An arginine, with a methionine and an aspartate close by, marked one side of the binding site on the target, a DUF4352 domain-containing protein from Corynebacterium. The binder was a 77-residue minibinder. All structures and outcomes here were computed rather than measured, and real binding may differ.

Target sequence: MQKTKNSLRLATAGLATVAALSGIGGAVGAATAQEEIDQDFSHAAASNQADYDLEPYFQTSGAKAKGFAGTVVLKLKNVGSQRYYQDYPLTTFRINVKTDKGPEGVDRLITPRGMNGAHIFDEGFDPETSTRTFTVTLSNPINAGDTATVAALDFGDGNTKEGRLYNYLEVTQTGRHKEDTATANDEQVDSREHTVTDTGKKNEGLF

Starting binder: QIEEFEVELEEDHAERVFIIALTYTLILLNDGSSDANIERNVSSYLLHNLPKKEAKRLYKIAFKIGKKMKKAKDAAQ

Predicted starting complex, target first:
């Protein structure tokens, strides 16, 4: 009888408190200063709808634990009229994790994971640009109108020996369907402007 | 509508791992993912980080709690 059990206590609102935190104005009017995800643009652009068009954005949870400051996921909305799939070259995205505030040239603790059949490769940290880079490669199709979560980045706490880091992300689509000419919504997509919570409310996009 | 849970954890790092697994479960539920797809993604994560028996036990708990949390969130909307 020497096993010591640890226990975790949760409530239905405890982990996902963001459902109770929607105090922003204009939830129906997504064009407010605390912009919710711009679902109306991505869902209602039928008159200018491209055949092949993926719109990347980020989602985060308010969940925290010792040594874990949060998870941010890359989500892809297929806002085109066609199923998005290409066997070669495969659809790819580059995620750059950059310093918003804190010491330069200091890496961060991030654990990457591919989701829904996607692969994520850690390209490493460049101290001269203070940037950690990941490449996400899809293997599964995304139907028109659907959203897929393809990668998760689990952040350790931002405390370093040199000071506290606050990070933001940029994502660019780097491998696209051969007929995909829609680039307006998939270059240097910044988490500070393109991150939502679990309830769809705008998040500051810092990690 | 608040329901409380107590989750037994048998590894030193298991709290962090479980919270992340539950987070993935909630994200995938929000996407409308099938039960099989949620299991595939979340169980893969848990098996990578925990002994097999613990990972299987905690997946079932994360799925149950995640569904209840989503139901409570949806009712609050």
């Amino acid at each position: 009888m020497q096993k010591t059990k640890n226990s975790l206590r949760l409530a239905t609102a405890g982990l996902a408190t963001v459902a109770a935190l929607s105090g922003i104005g204009g939830a129906v009017g997504a064009a407010t200063a605390q912009e919710e995800i711009d679902q109306d643009f991505s869902h209602a652009a039928a008159s200018n709808q491209a055949d092949y068009d993926l719109e990347p954005y980020f989602q985060t949870s308010g969940a925290k634990a010792k040594g874990f400051a949060g998870t941010v996921v890359l989500k892809l909305k297929n806002v085109g009229s066609q199923r998005y799939y290409q066997d070669y070259p495969l659809t790819t995205f580059r995620i750059n994790v950059k310093t918003d505030k804190g010491p330069e040239g200091v890496d961060r603790l991030i654990t990457p994971r591919g989701m829904n059949g996607a692969h994520i490769f850690d390209e490493g940290f460049d101290p001269e640009t203070s940037t950690r880079t990941f490449t996400v490669t899809l293997s599964n199709p995304i139907n028109a109108g659907d959203t897929a979560t393809v990668a998760a980045l689990d952040f350790g706490d931002g405390n370093t020996k040199e000071g506290r880091l606050y990070n933001y992300l940029e994502v660019t689509q780097t491998g696209r369907h051969k007929e995909d000419t829609a680039t307006a919504n998939d270059e240097q997509v910044d988490s500070r402007e393109h991150t939502v919570t679990d309830t769809g409310k705008k998040n500051e996009g810092l990690f | 509508q608040i329901e409380e849970f107590e989750v037994e954890l048998e590894e030193d790092h298991a709290e962090r791992v479980f919270i992340i697994a539950l987070t993935y479960t909630l994200i995938l539920l929000n996407d409308g993912s099938s039960d099989a797809n949620i299991e595939r993604n979340v169980s893969s994560y848990l098996l990578h980080n925990l002994p097999k028996k613990e990972a299987k036990r905690l997946y079932k708990i994360a799925f149950k709690i995640g569904k209840k949390m989503k139901k409570a969130k949806d009712a609050a909307q």

The binder's strand paired with the target's backbone between N6 and T12. Its first helix reached from target L8 and F68 to K75, while the second met the arginine, R113, and nearby N116. Each variant was made from the best design so far, called the baseline.

## Variant 1: I27F

I27F appeared highly beneficial to predicted binding. In the first helix, isoleucine had rested against target V73 and T149. Phenylalanine kept V73, reached Q59, T60, S61 and T71, and made a backbone hydrogen bond to K75. The larger ring probably covered this surface more fully, and it was carried forward.

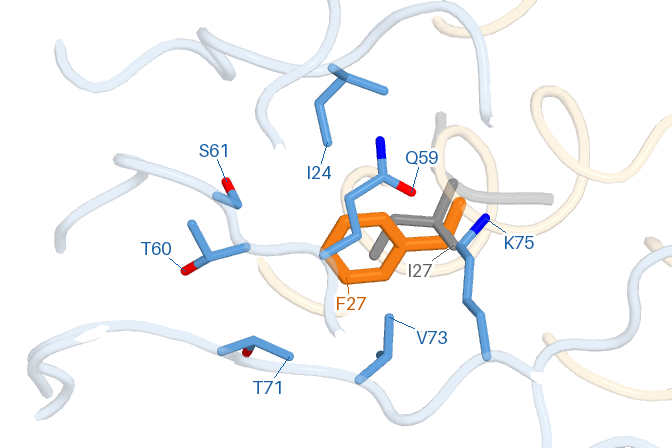
I27F with target Q59, T60, S61, T71, V73 and K75, showing the old side chain in gray, the new in orange and target residues in blue. These views use one predicted model apiece and draw its polar contacts as dashes; a bond that most other predictions lack is treated as absent in the text.

## Variant 2: E11Y

Next to the baseline, the E11Y variant was predicted to bind about equally well. The loop glutamate had only grazed target N6, whereas tyrosine lay against M1 and K3. Contact with a chain end, often flexible, may have been worth little. E11 stayed.

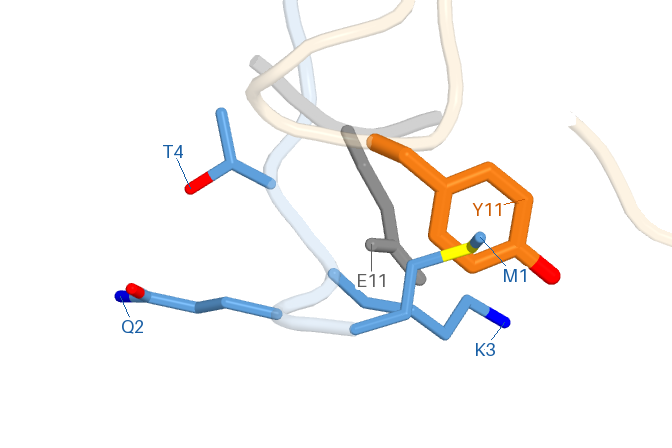
E11Y with target M1, Q2, K3 and T4.

## Variant 3: E6D

Under E6D, modelled binding was essentially unaffected. Shortening this strand residue exchanged a hydrogen bond and packing with target S7 for a salt bridge with R9. The trade seemed even, and E6 remained.

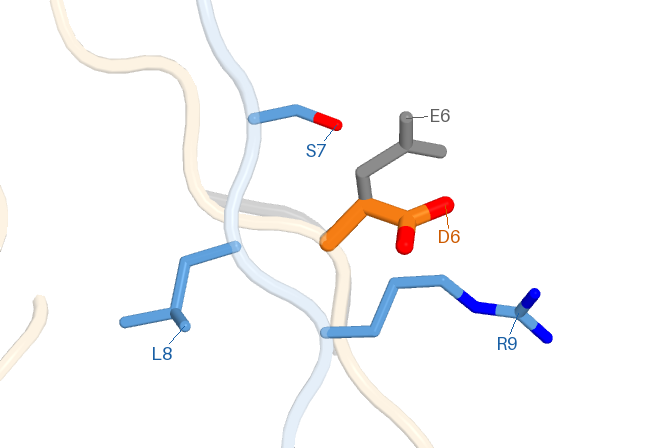
E6D with target S7, L8 and R9.

## Variant 4: V7S

With V7S, expected binding stayed put. The pose shifted, and the binder lost backbone hydrogen bonds with target L8 and T12 and a salt bridge with R9. A new bridge from binder D12 to target K66 may have compensated. The baseline kept valine.

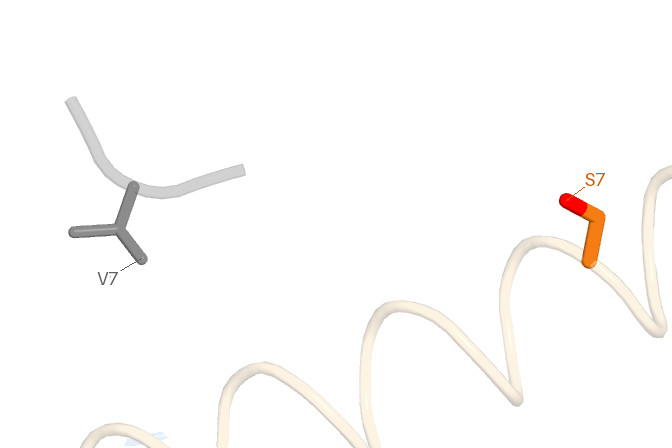
V7S, with the old binder laid onto the new pose.

## Variant 5: I20V

For the binder carrying I20V, predicted association was disfavored relative to the baseline. This first-helix isoleucine had touched target F68 and D154, but valine, one carbon smaller, reached only F68. The extra reach apparently mattered, and I20 was retained.

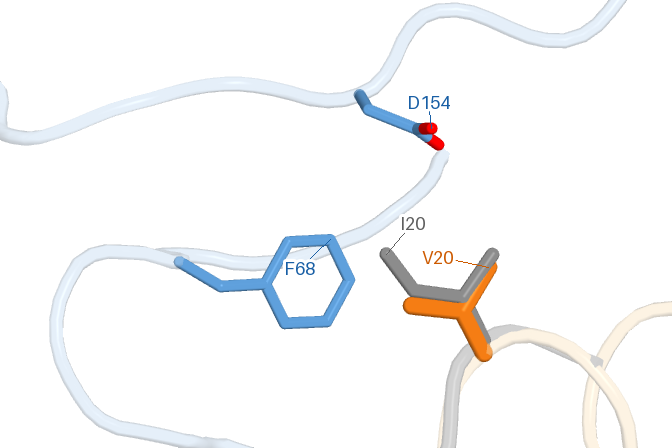
I20V with target F68 and D154.

## Variant 6: E8I and I20E

Following E8I and I20E, computed binding was greatly reduced. In the strand, E8I removed a salt bridge with target K5. Binder E20 hydrogen-bonded to target T71, but left F68 and brought a negative charge close to D154. Repulsion was a plausible cause, though neither replacement was tested alone. Both were discarded.

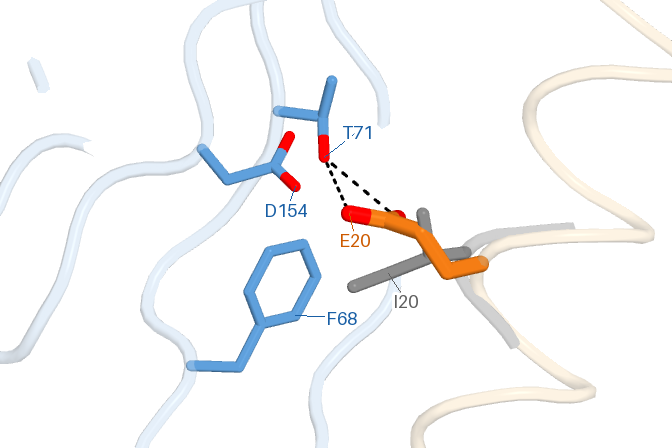
I20E with target F68, T71 and D154.

## Variant 7: Q77N

Q77N appeared inconsequential for predicted binding. The binder's last residue had merely brushed target T199, and the shorter asparagine found no lasting partner. There was probably little to lose, and the baseline stood.

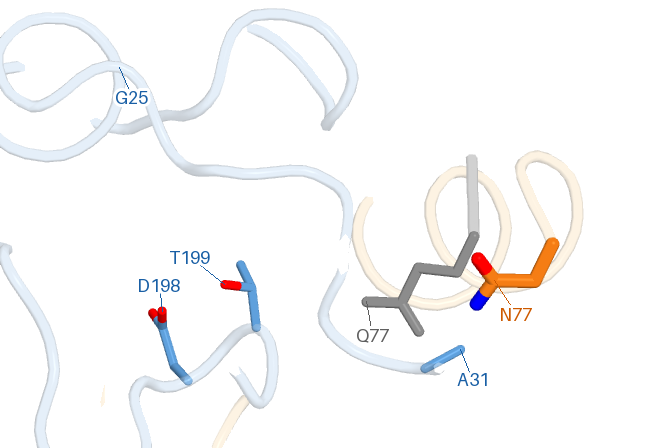
Q77N with target G25, A31, D198 and T199.

## Variant 8: Y24L

Compared with the baseline, the Y24L variant was predicted to bind far worse. From the first helix, tyrosine had nestled against target R113, M115 and A152 and hydrogen-bonded to D154. Leucine kept only M115, suggesting that hydrophobicity alone could not replace a ring tipped with a hydroxyl. Y24 stayed.

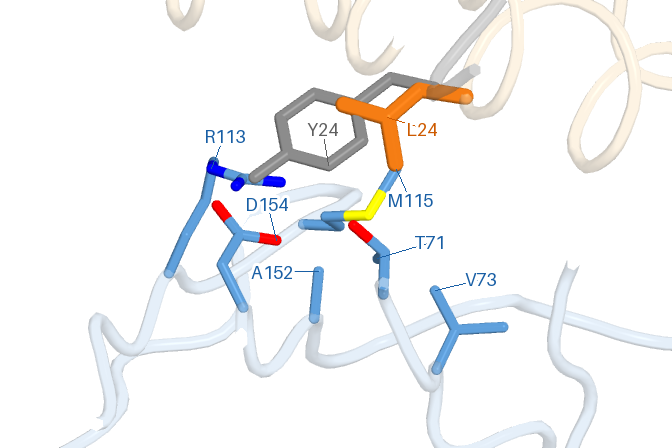
Y24L with target R113, M115, A152 and D154.

## Variant 9: R16K

Under R16K, computed binding was about the same. Arginine, early in the first helix, had leaned on target A65 and F68. Lysine, also long and positive, preserved the F68 contact, which seemed sufficient. It was not adopted.

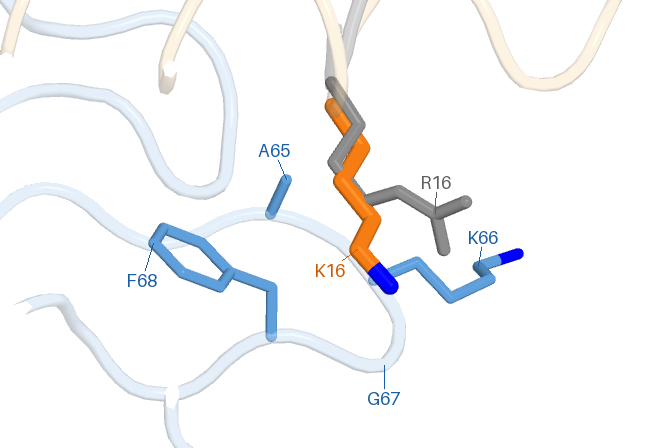
R16K with target A65, K66, G67 and F68.

## Variant 10: A72S

Predicted binding held steady with A72S. The third-helix alanine had sat against target T12, which the more polar serine only skimmed. That contact probably contributed little, and the baseline was unchanged.

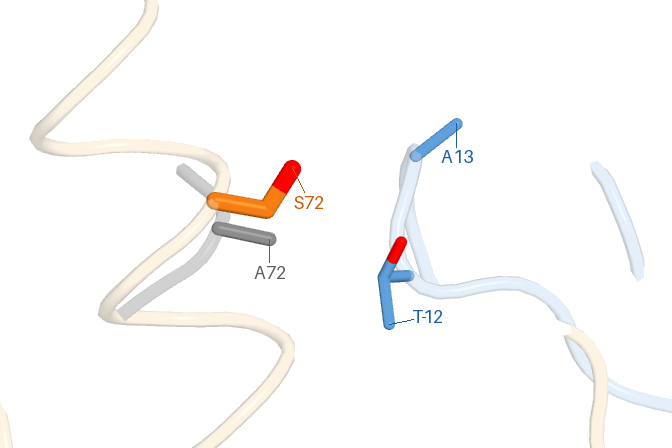
A72S with target T12 and A13.

## Variant 11: N41W

For the binder carrying N41W, modelled association was strongly disfavored. The second-helix asparagine had hydrogen-bonded to both the backbone and side chain of target N116. Tryptophan spread over M115, N116 and G117 without those bonds, and its bulk seemingly could not repay their loss. N41 was kept.

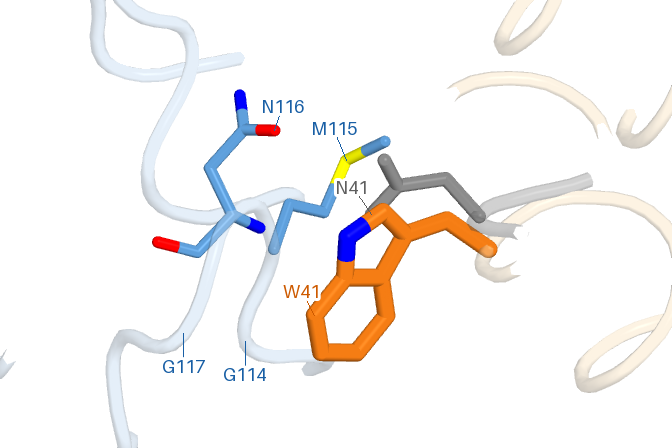
N41W with target G114, M115, N116 and G117.

## Variant 12: E11D

Following E11D, predicted binding was enhanced. Either acid only grazed target N6, but binder L9 now met target L8, and binder E10 gained a salt bridge with target K5. Unlike the earlier tyrosine, the short aspartate may have shaped the loop to seat these neighbors better. It joined F27 in the baseline.

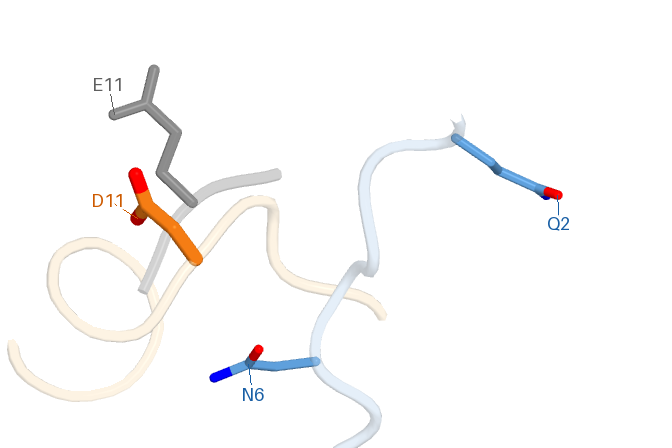
E11D with target Q2 and N6.

## Variant 13: Y45L

Y45L appeared highly detrimental to predicted binding. Both side chains touched target R113 from the second helix, although the variant lost contacts elsewhere, with target G14 and L15. The local contacts did not explain so large a drop, but an aromatic ring can stack with arginine in a way leucine cannot. Y45 remained.

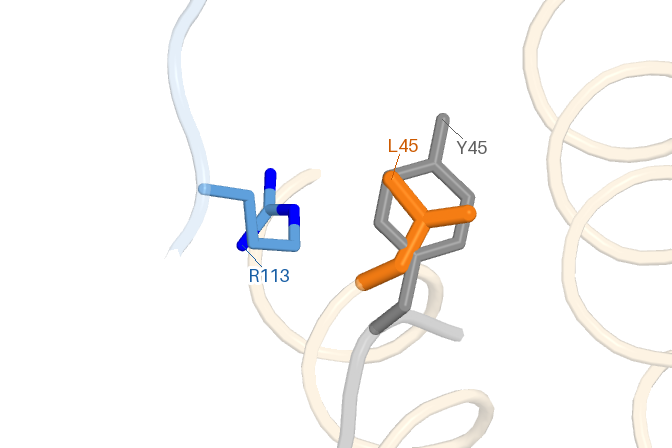
Y45L with target R113.

## Variant 14: E4T and H48D

Next to the baseline, the variant with E4T and H48D was expected to bind better. Strand position 4 only brushed target L10 and A11, before and after. In the second helix, histidine had lacked a stable partner, whereas aspartate formed a salt bridge with target R113, which also gained a hydrogen bond to the backbone of binder S44. The charge pair offered a plausible explanation, but the replacements were not tested separately. Both were carried forward.

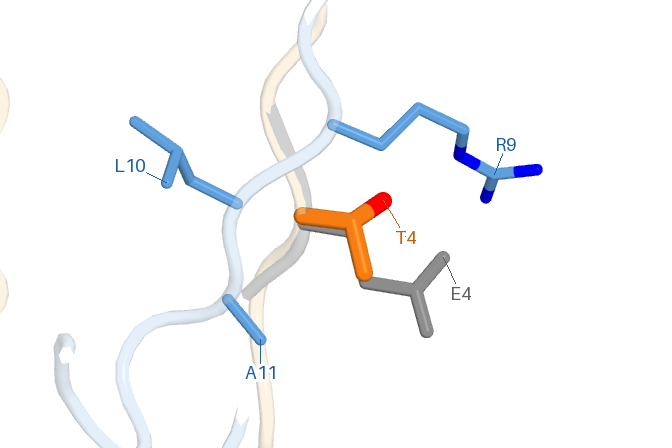
E4T with target R9, L10 and A11.

## Variant 15: R16Y and I65L

Under R16Y and I65L, modelled binding was worse. Tyrosine kept target F68 but lost A65. In the third helix, leucine still met target L10, while binder F5 lost its packing there. Either replacement could have been responsible, and neither was kept.

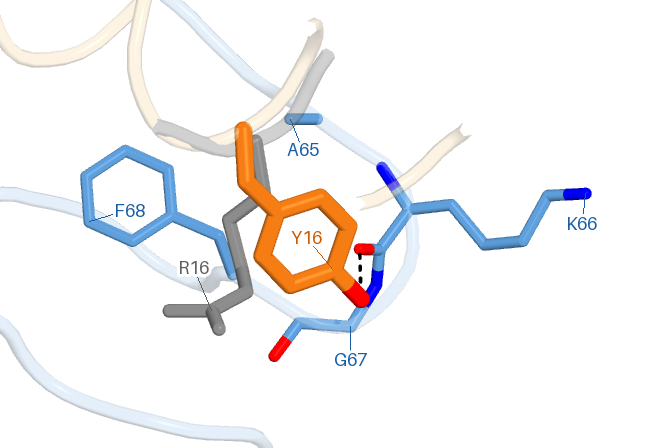
R16Y with target A65, K66, G67 and F68.

## Variant 16: V7L

With V7L, computed binding stayed level. The backbone hydrogen bond with target L8 survived, though binder E8 lost its salt bridge with target K5. Together with the serine result, this suggested a tolerant position. Valine stayed.

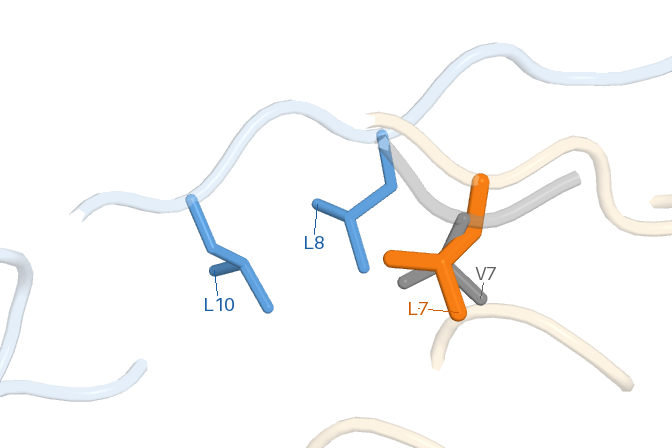
V7L with target L8 and L10.

## What the predictions favored

The best design was variant 14, which carried E4T, E11D, I27F and H48D and was predicted to bind far better than the start, with a confidently modelled interface.

Final binder: QIETFEVELEDDHAERVFIIALTYTLFLLNDGSSDANIERNVSSYLLDNLPKKEAKRLYKIAFKIGKKMKKAKDAAQ

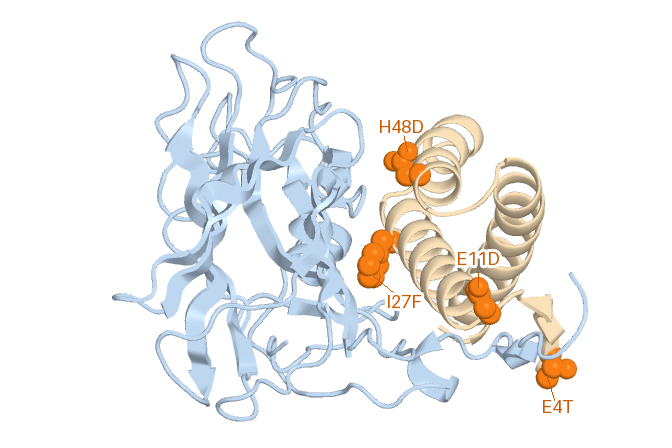
The whole final complex, with the target in pale blue, the binder in pale orange and side chains that differ from the start as orange spheres.

The predictions favored aromatic side chains at key positions on the binder's helices: F27 over target Q59 to S61 and V73, Y24 among target R113, M115 and D154, and Y45 against target R113. They also preferred isoleucine at binder position 20, beside target F68, and a small hydrogen-bonding amide at 41, facing target N116. Around this core, they favored aspartate at loop position 11 and the combination of T4 with D48, whose charge complemented target R113.

The binder's strand paired with the target's backbone and tolerated the replacements tried at 6 and 7, as did peripheral positions 72 and 77. The predictions argued against leucine in place of Y24 or Y45, tryptophan at 41 and a shorter side chain at 20. They also disfavored pairing R16Y with I65L, and placing an acid near target D154 while removing the salt bridge from binder E8.